# Designing a minibinder against a DUF3617 family protein

Target sequence: MRNILIAIAALLALACSQAQADTPNIEPGMWEHTNVTTFEGGPMGEQEETSTEQECITQEEIDDRDFFAELDGVEECTITDQNVSSSGMSYSMSCEHESGMSVEMDANMSFHGTTMSGEMHGKLVTPMGEMSMKVISEGERIGDC

Starting minibinder: LKFSLDSSDPSNPFKRFFIAQILFLELYEAFPEVEDSGNEIDEEVYEEIFREFFEKFKRFFSN

Structure prediction before any mutation:
């Protein structure tokens, strides 16, 4: 009886830990990311920006479970459909202001050990017009830091 | 808002991936802030808000 209860409690504890989030399947090291961002519909017309950046990603950063902290706490916004797993992460967000301003955003990222990719969208609506944003992101581990 | 663009905080490896969306949220917030300061948003102010956004966006994503 006591040994069965200990085993059940250990299994429940492990299940609770795993239910919060799995660690993303990305390897620490020097990463190169290429982003292509497109804007449509705004007062500046169609805009496209391409960037390539390198960053050192540590195992400590990968193990950090607060992946949405940068988006959390925006008052007029609701984050939905958020998910983090070893293979990817995703979220949706909707913001609405009484002035008639609104934003809808979503993101999907995929993790494949030494590569990652993502696609993100945003739509801003104002009384004077709307603009959309699309980001295509590709990342690759290129070495050690 | 409870987000930061400070690159000296290494707590989230996906921060650079989200920078574009964080800037997009700042654009969304710019309109109420202009109205709260007593300015009306006409076409010229509307265009200026977007011009400032694109200038800031390019600073984060240019060499």
């Amino acid at each position: 009886m006591r040994n069965i209860l200990i085993a059940i409690a250990a299994l429940l504890a492990l299940a609770c830990s795993q239910a919060q989030a799995d660690t993303p399947n990305i390897e620490p090291g020097m990463w190169e990311h290429t982003n292509v961002t497109t804007f449509e519909g705004g007062p500046m017309g169609e805009q496209e920006e391409t960037s390539t950046e390198q960053e050192c990603i540590t195992q400590e950063e990968i193990d950090d479970r607060d992946f949405f902290a940068e988006l959390d706490g925006v008052e007029e916004c609701t984050i939905t459909d958020q998910n983090v797993s070893s293979s990817g992460m995703s979220y949706s967000m909707s913001c609405e202001h009484e002035s008639g301003m609104s934003v809808e955003m979503d993101a999907n990222m995929s993790f494949h050990g030494t590569t990652m990719s993502g696609e993100m969208h945003g739509k801003l609506v104002t009384p004077m017009g709307e603009m959309s944003m699309k980001v295509i992101s590709e990342g690759e581990r290129i070495g050690d830091c | 808002l409870k987000f930061s663009l400070d690159s000296s905080d290494p707590s989230n490896p996906f921060k650079r991936f989200f920078i574009a969306q964080i800037l997009f949220l700042e654009l969304y917030e710019a309109f109420p802030e202009v109205e709260d300061s007593g300015n009306e948003i006409d076409e010229e102010v509307y265009e200026e808000i977007f011009r400032e956004f694109f200038e800031k966006f390019k600073r984060f994503f240019s060499n």

All structures and binding effects described here are computed predictions, not measurements.

## 1. L27M + Y28W

The binder's Leu27 touches target Leu124, while Tyr28 hydrogen-bonds to target Glu76 and lies against His97, Met101 and Val103. The candidate is inferior by the score to the starting design, which remains the current lead. Met27 reaches target Met131, but Trp28 gives up Glu76, Met101 and Leu124, suggesting that its larger ring fits poorly.

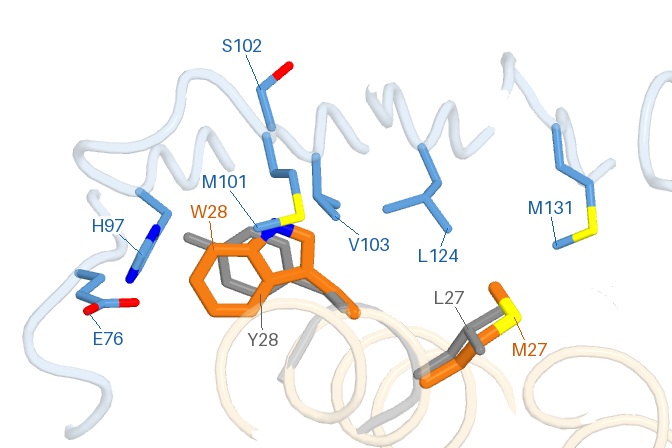
L27M + Y28W near target Glu76, His97 and Leu124, with old side chains gray, new ones orange and target residues blue. The close-ups each come from a single predicted structure, whose polar contacts are dashed; the text goes by what most predictions agree on, which may be fewer bonds.

## 2. P13L + F53M

Binder Pro13 meets target Ile57 and Glu61, and Phe53 rests on target Phe39. These replacements are predicted to destabilize the complex severely. No reliable pose emerges, so losing proline's rigidity and losing an aromatic contact are only possible causes.

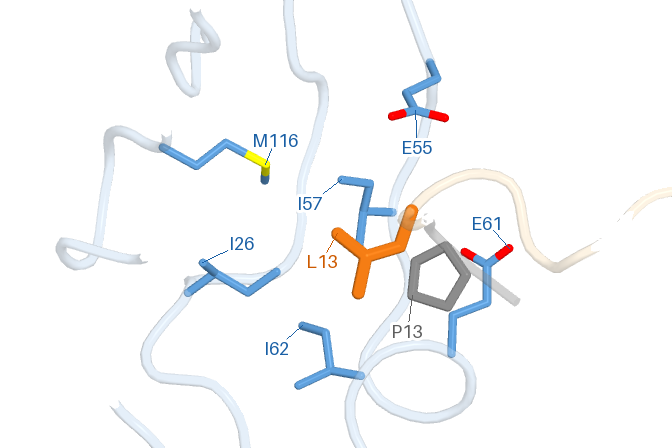
P13L near target Ile57, Glu61 and Met116.

## 3. F24W + D42F

Binder Phe24 nestles among target Phe39, Met105, Leu124, Met131 and Met133, whereas Asp42 only grazes target Met128. By the score, this pair is inferior. Its placement is uncertain, but tryptophan may be too bulky for so enclosed a site.

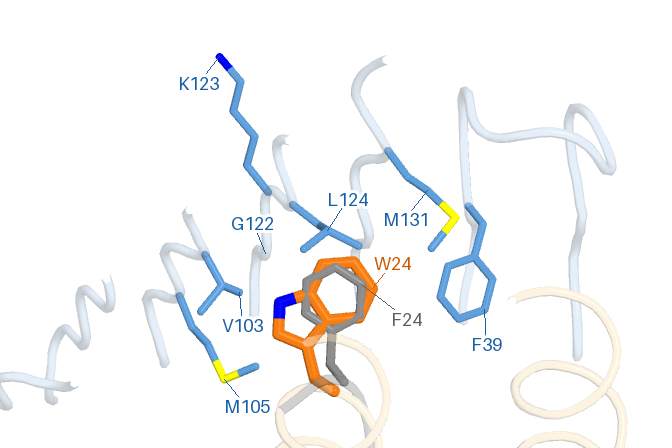
F24W among target Phe39, Met105, Leu124 and Met131.

## 4. Q21F + F24V

Binder Gln21 hydrogen-bonds to target Tyr91, one helical turn from Phe24 in its methionine-rich pocket. A less stable complex is predicted, with no dependable pose. Phenylalanine cannot make glutamine's hydrogen bond and valine probably underfills the pocket; either could be responsible.

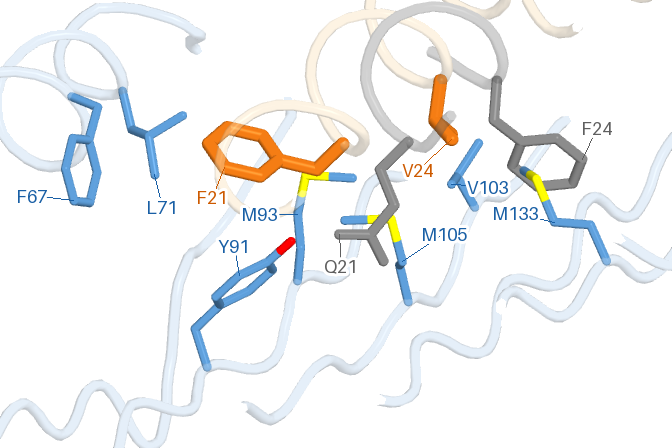
Q21F + F24V near target Tyr91, Met105 and Met133.

## 5. A20L + Y28I

Binder Ala20 sits against target Met133, and Tyr28 bonds to target Glu76. The result is inferior by the score. The binder cannot be placed with confidence, leaving open whether Leu20 crowds the target or Ile28 fits badly.

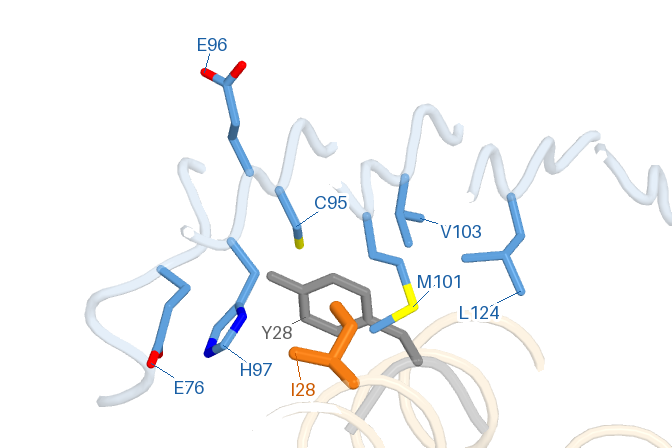
Y28I near target Glu76, His97 and Val103.

## 6. F14Y + I41F

Binder Phe14 occupies a hydrophobic patch that includes target Ile26, Phe67, Met109 and Phe111, while Ile41 brushes target Met128. The replacements are predicted to destabilize the complex. Burying a hydroxyl among nonpolar groups could be costly, but no trustworthy pose supports this, and Phe41 may contribute.

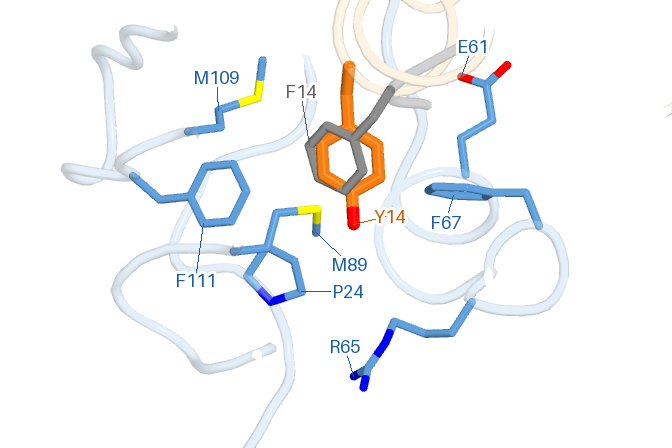
F14Y near target Phe67, Met109 and Phe111.

## 7. F17K + A20I

Binder Phe17 covers target Met109, Gly118, Met120 and Ser137, close to where Ala20 meets target Met133. This candidate is far inferior by the score and has no convincing pose. Lysine would put a charge on a largely nonpolar surface, and isoleucine may need more room than is available.

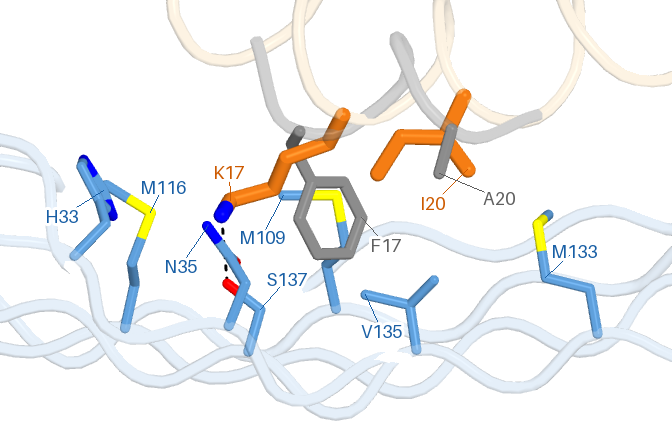
F17K + A20I near target Met109, Met133 and Ser137.

## 8. Y28V + F60H

Binder Tyr28 spans the target surface from Glu76 to Leu124, while Phe60 scarcely reaches target Glu53. Predicted stability is essentially unchanged, and the current lead stays.

Val28 retains only target His97 and Met101, and His60 makes no lasting contact. Binder Phe17 gains target Glu119 and Val135, perhaps in compensation. Tyrosine's hydrogen bond thus appears dispensable, so its loss alone is unlikely to explain the tryptophan and isoleucine candidates.

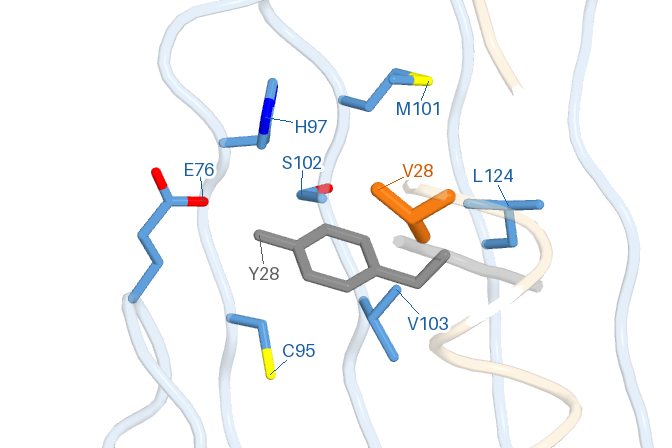
Y28V near target Glu76, His97 and Met101.

## 9. A20T + F57T

Binder Ala20 contacts target Met133, and Phe57 lies across target Thr37, Phe39 and Glu49. The pair proves inferior by the score. Thr20 adds target Val135, but Thr57 no longer holds any steady contact, making the missing ring the likelier cause.

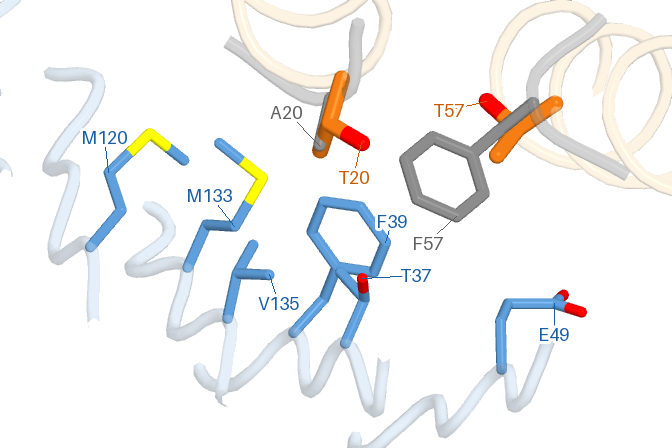
A20T + F57T near target Thr37, Phe39, Met133 and Val135.

## 10. F14A + K15R

Binder Phe14 fills the patch around target Phe67 and Phe111, while Lys15 has no regular partner. By the score the candidate is comparable, and it is not kept.

Neither new residue engages the target steadily. Elsewhere, binder Phe18 picks up target Phe67 and Phe3 picks up target Leu71, which may offset the loss. Even a well-buried ring can apparently be expendable.

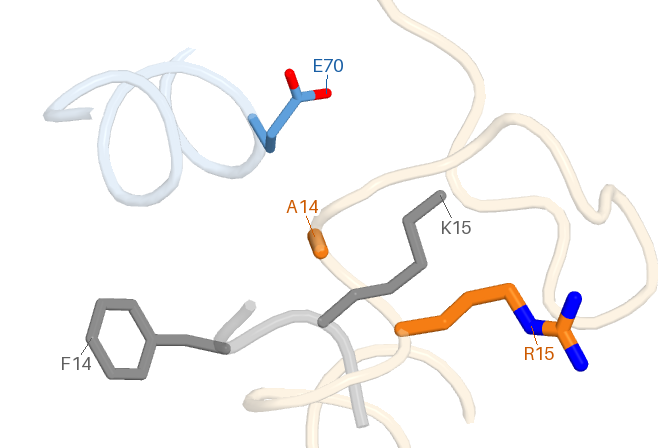
F14A + K15R with target Glu70, the old binder being laid onto the new pose.

## 11. F18K + I22L

Binder Phe18 rests on target Met89 and Tyr91, and Ile22 lies against target Glu70. Together the replacements are predicted to stabilize the complex greatly, and the candidate becomes the current lead.

Lys18 forms a salt bridge with Glu70, while Leu22 lightly touches target Leu71. Binder Ser11, Pro13 and Phe17 gain contacts, although Phe14, Gln21 and Leu25 lose some. A positive charge plausibly suits this acidic target loop, but neither replacement is tested alone.

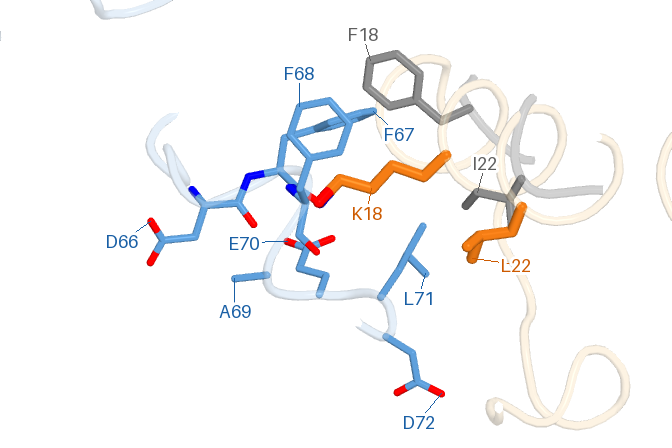
F18K + I22L beside target Phe68, Ala69, Glu70 and Leu71.

## 12. L5F + P32V

Binder Leu5 has no consistent target contact, and Pro32 touches target His97 and Met101. Superior by the score, this candidate takes over as the current lead.

Phe5 also lacks a steady partner and Val32 keeps proline's, so their own contacts do not explain the gain. Removing a proline may let the first helix settle, consistent with binder Leu25 regaining target Met105 and Phe31 reaching target Leu124.

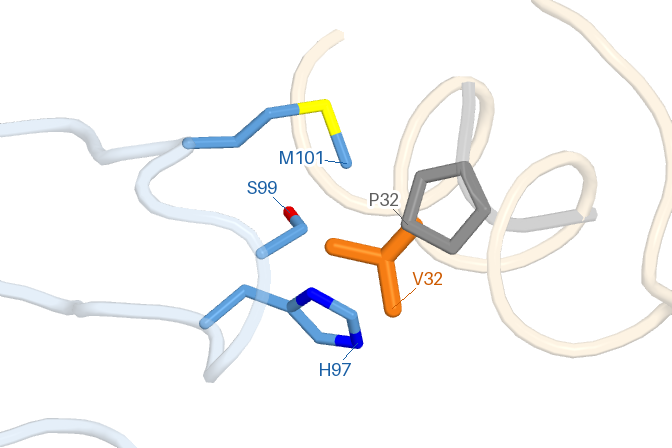
P32V near target His97, Ser99 and Met101.

## 13. K15R + K58R

Binder Lys15 now skims target Glu61 and Phe67, while Lys58 forms a salt bridge with target Glu49. The predicted effect is negligible, so the current lead stands. Arg15 makes only glancing contact with target Glu55, and Arg58 preserves the bridge, suggesting that either positive side chain serves.

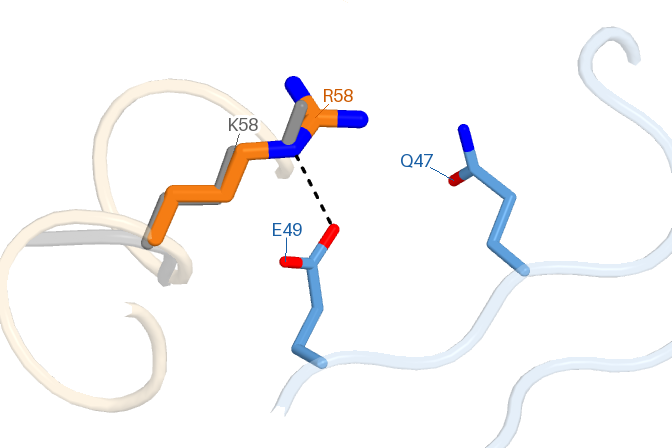
K58R beside target Gln47 and Glu49.

## 14. D42T + F57S

Binder Asp42 is at the fringe of target Met128, and Phe57 now covers target Thr37, Phe39 and Met133. Destabilization is predicted for this pair.

Thr42 has no steady contact, Ser57 hardly reaches the target, and the neighboring Lys58 loses its salt bridge. As with threonine, a small polar residue at position 57 seems unable to replace the ring.

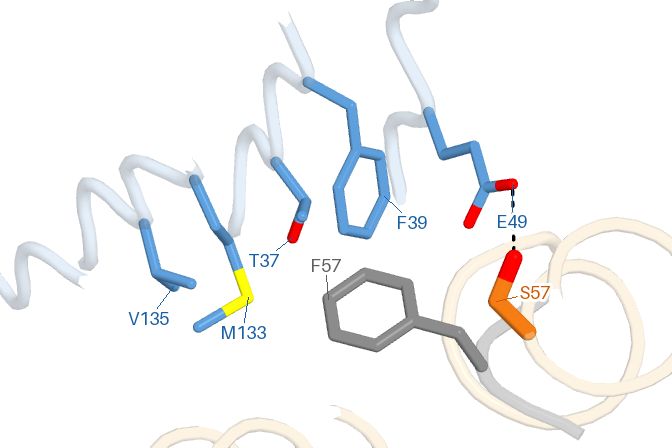
F57S near target Thr37, Phe39 and Glu49.

## 15. P10Y + E47D

Binder Pro10 makes slight contact with target Glu55, and Glu47 leans on target Pro43. The candidate is level with the current lead by the score and is set aside. Tyr10 finds no partner and the shorter Asp47 only just reaches Pro43, so these peripheral contacts probably matter little.

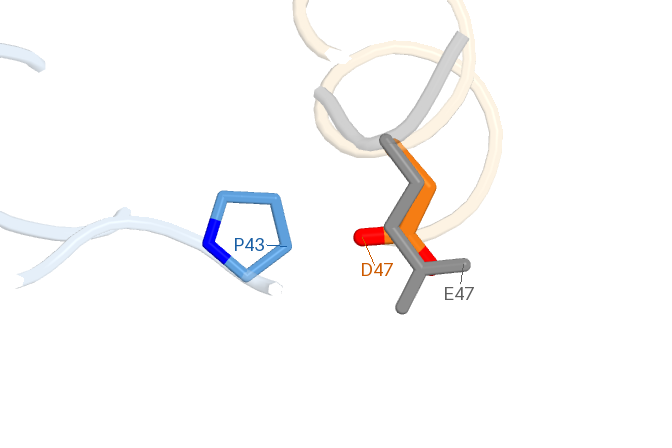
E47D beside target Pro43.

## 16. E43M + F54I

Binder Glu43 grazes target Met128, while Phe54 contacts target Phe39, Met44 and Met131. The complex is predicted to be about as stable as before, and the current lead is retained. Ile54 keeps only Phe39, but Met43 settles against Met128, so a hydrophobic gain may balance a hydrophobic loss.

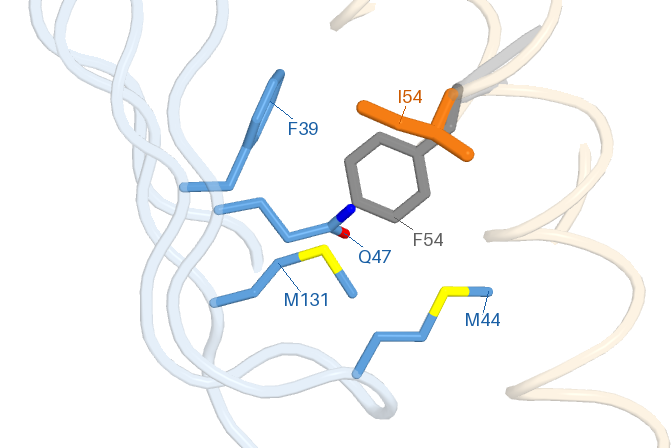
F54I near target Phe39, Met44 and Met131.

## 17. F31W + D36M

Binder Phe31 sits against target Met101, Leu124 and Thr126. Asp36 hydrogen-bonds to target His97, although it lies near the like-charged Glu98. By the score, the candidate is markedly inferior and is dropped.

Trp31 trades Leu124 for target Pro127 and Met128, and binder Ile41 loses its contact with Pro127. Met36 removes the like-charge pairing but also the hydrogen bond. Either the repositioned ring or the missing bond could account for the result.

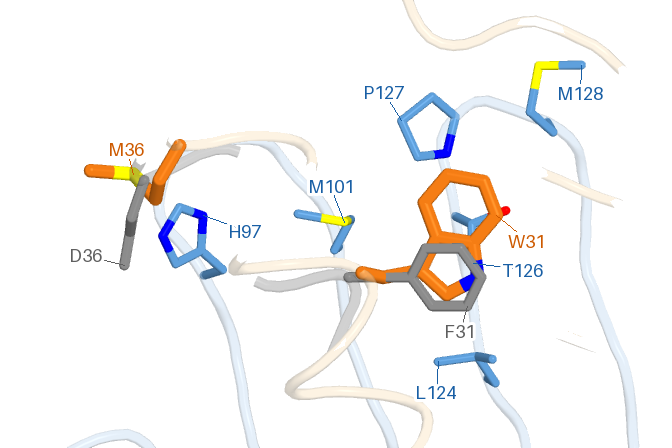
F31W + D36M near target His97, Leu124, Pro127 and Met128.

## What the predictions favor

The best design is candidate 12, which carries L5F + F18K + I22L + P32V and is far superior to the start by the score.

Final sequence: LKFSFDSSDPSNPFKRFKIAQLLFLELYEAFVEVEDSGNEIDEEVYEEIFREFFEKFKRFFSN

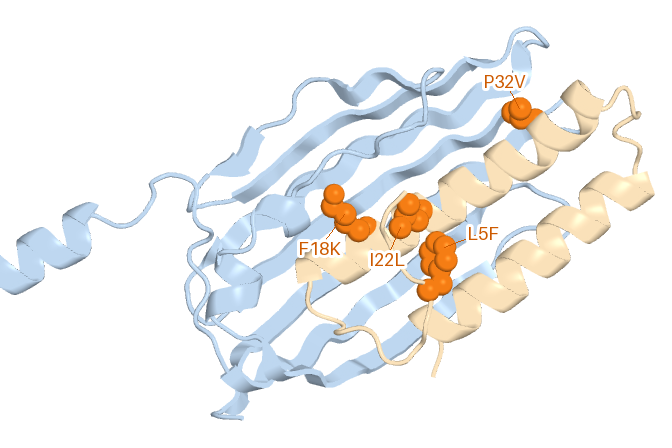
The whole final complex, with the target pale blue, the binder pale orange and side chains that differ from the start as orange spheres.

Because replacements come in pairs, preferences at single positions are inferences. The predictions favor a hydrophobic binder face against the target's methionine-rich strands, with phenylalanine at binder positions 17, 24, 31 and 57. Beside these rings, they favor a small residue at 20, proline at 13, and hydrogen bonds from Gln21 to target Tyr91 and from Asp36 to target His97. Phe14, Tyr28 and Phe54 also line the interface, but each can shrink without a net predicted penalty in one candidate.

The predicted gains come with Lys18 and Leu22 beside the target's acidic loop, and then with Phe5 and Val32. In the final model, Lys18 lies on target Phe68 and bonds to the backbone of Ala69, so its salt bridge to Glu70 is not a constant feature. Binder position 58 accepts lysine or arginine opposite target Glu49.

The predictions argue against tryptophan at binder positions 24, 28 and 31, valine at 24, a charge at 17, larger residues at 20 and small polar residues at 57.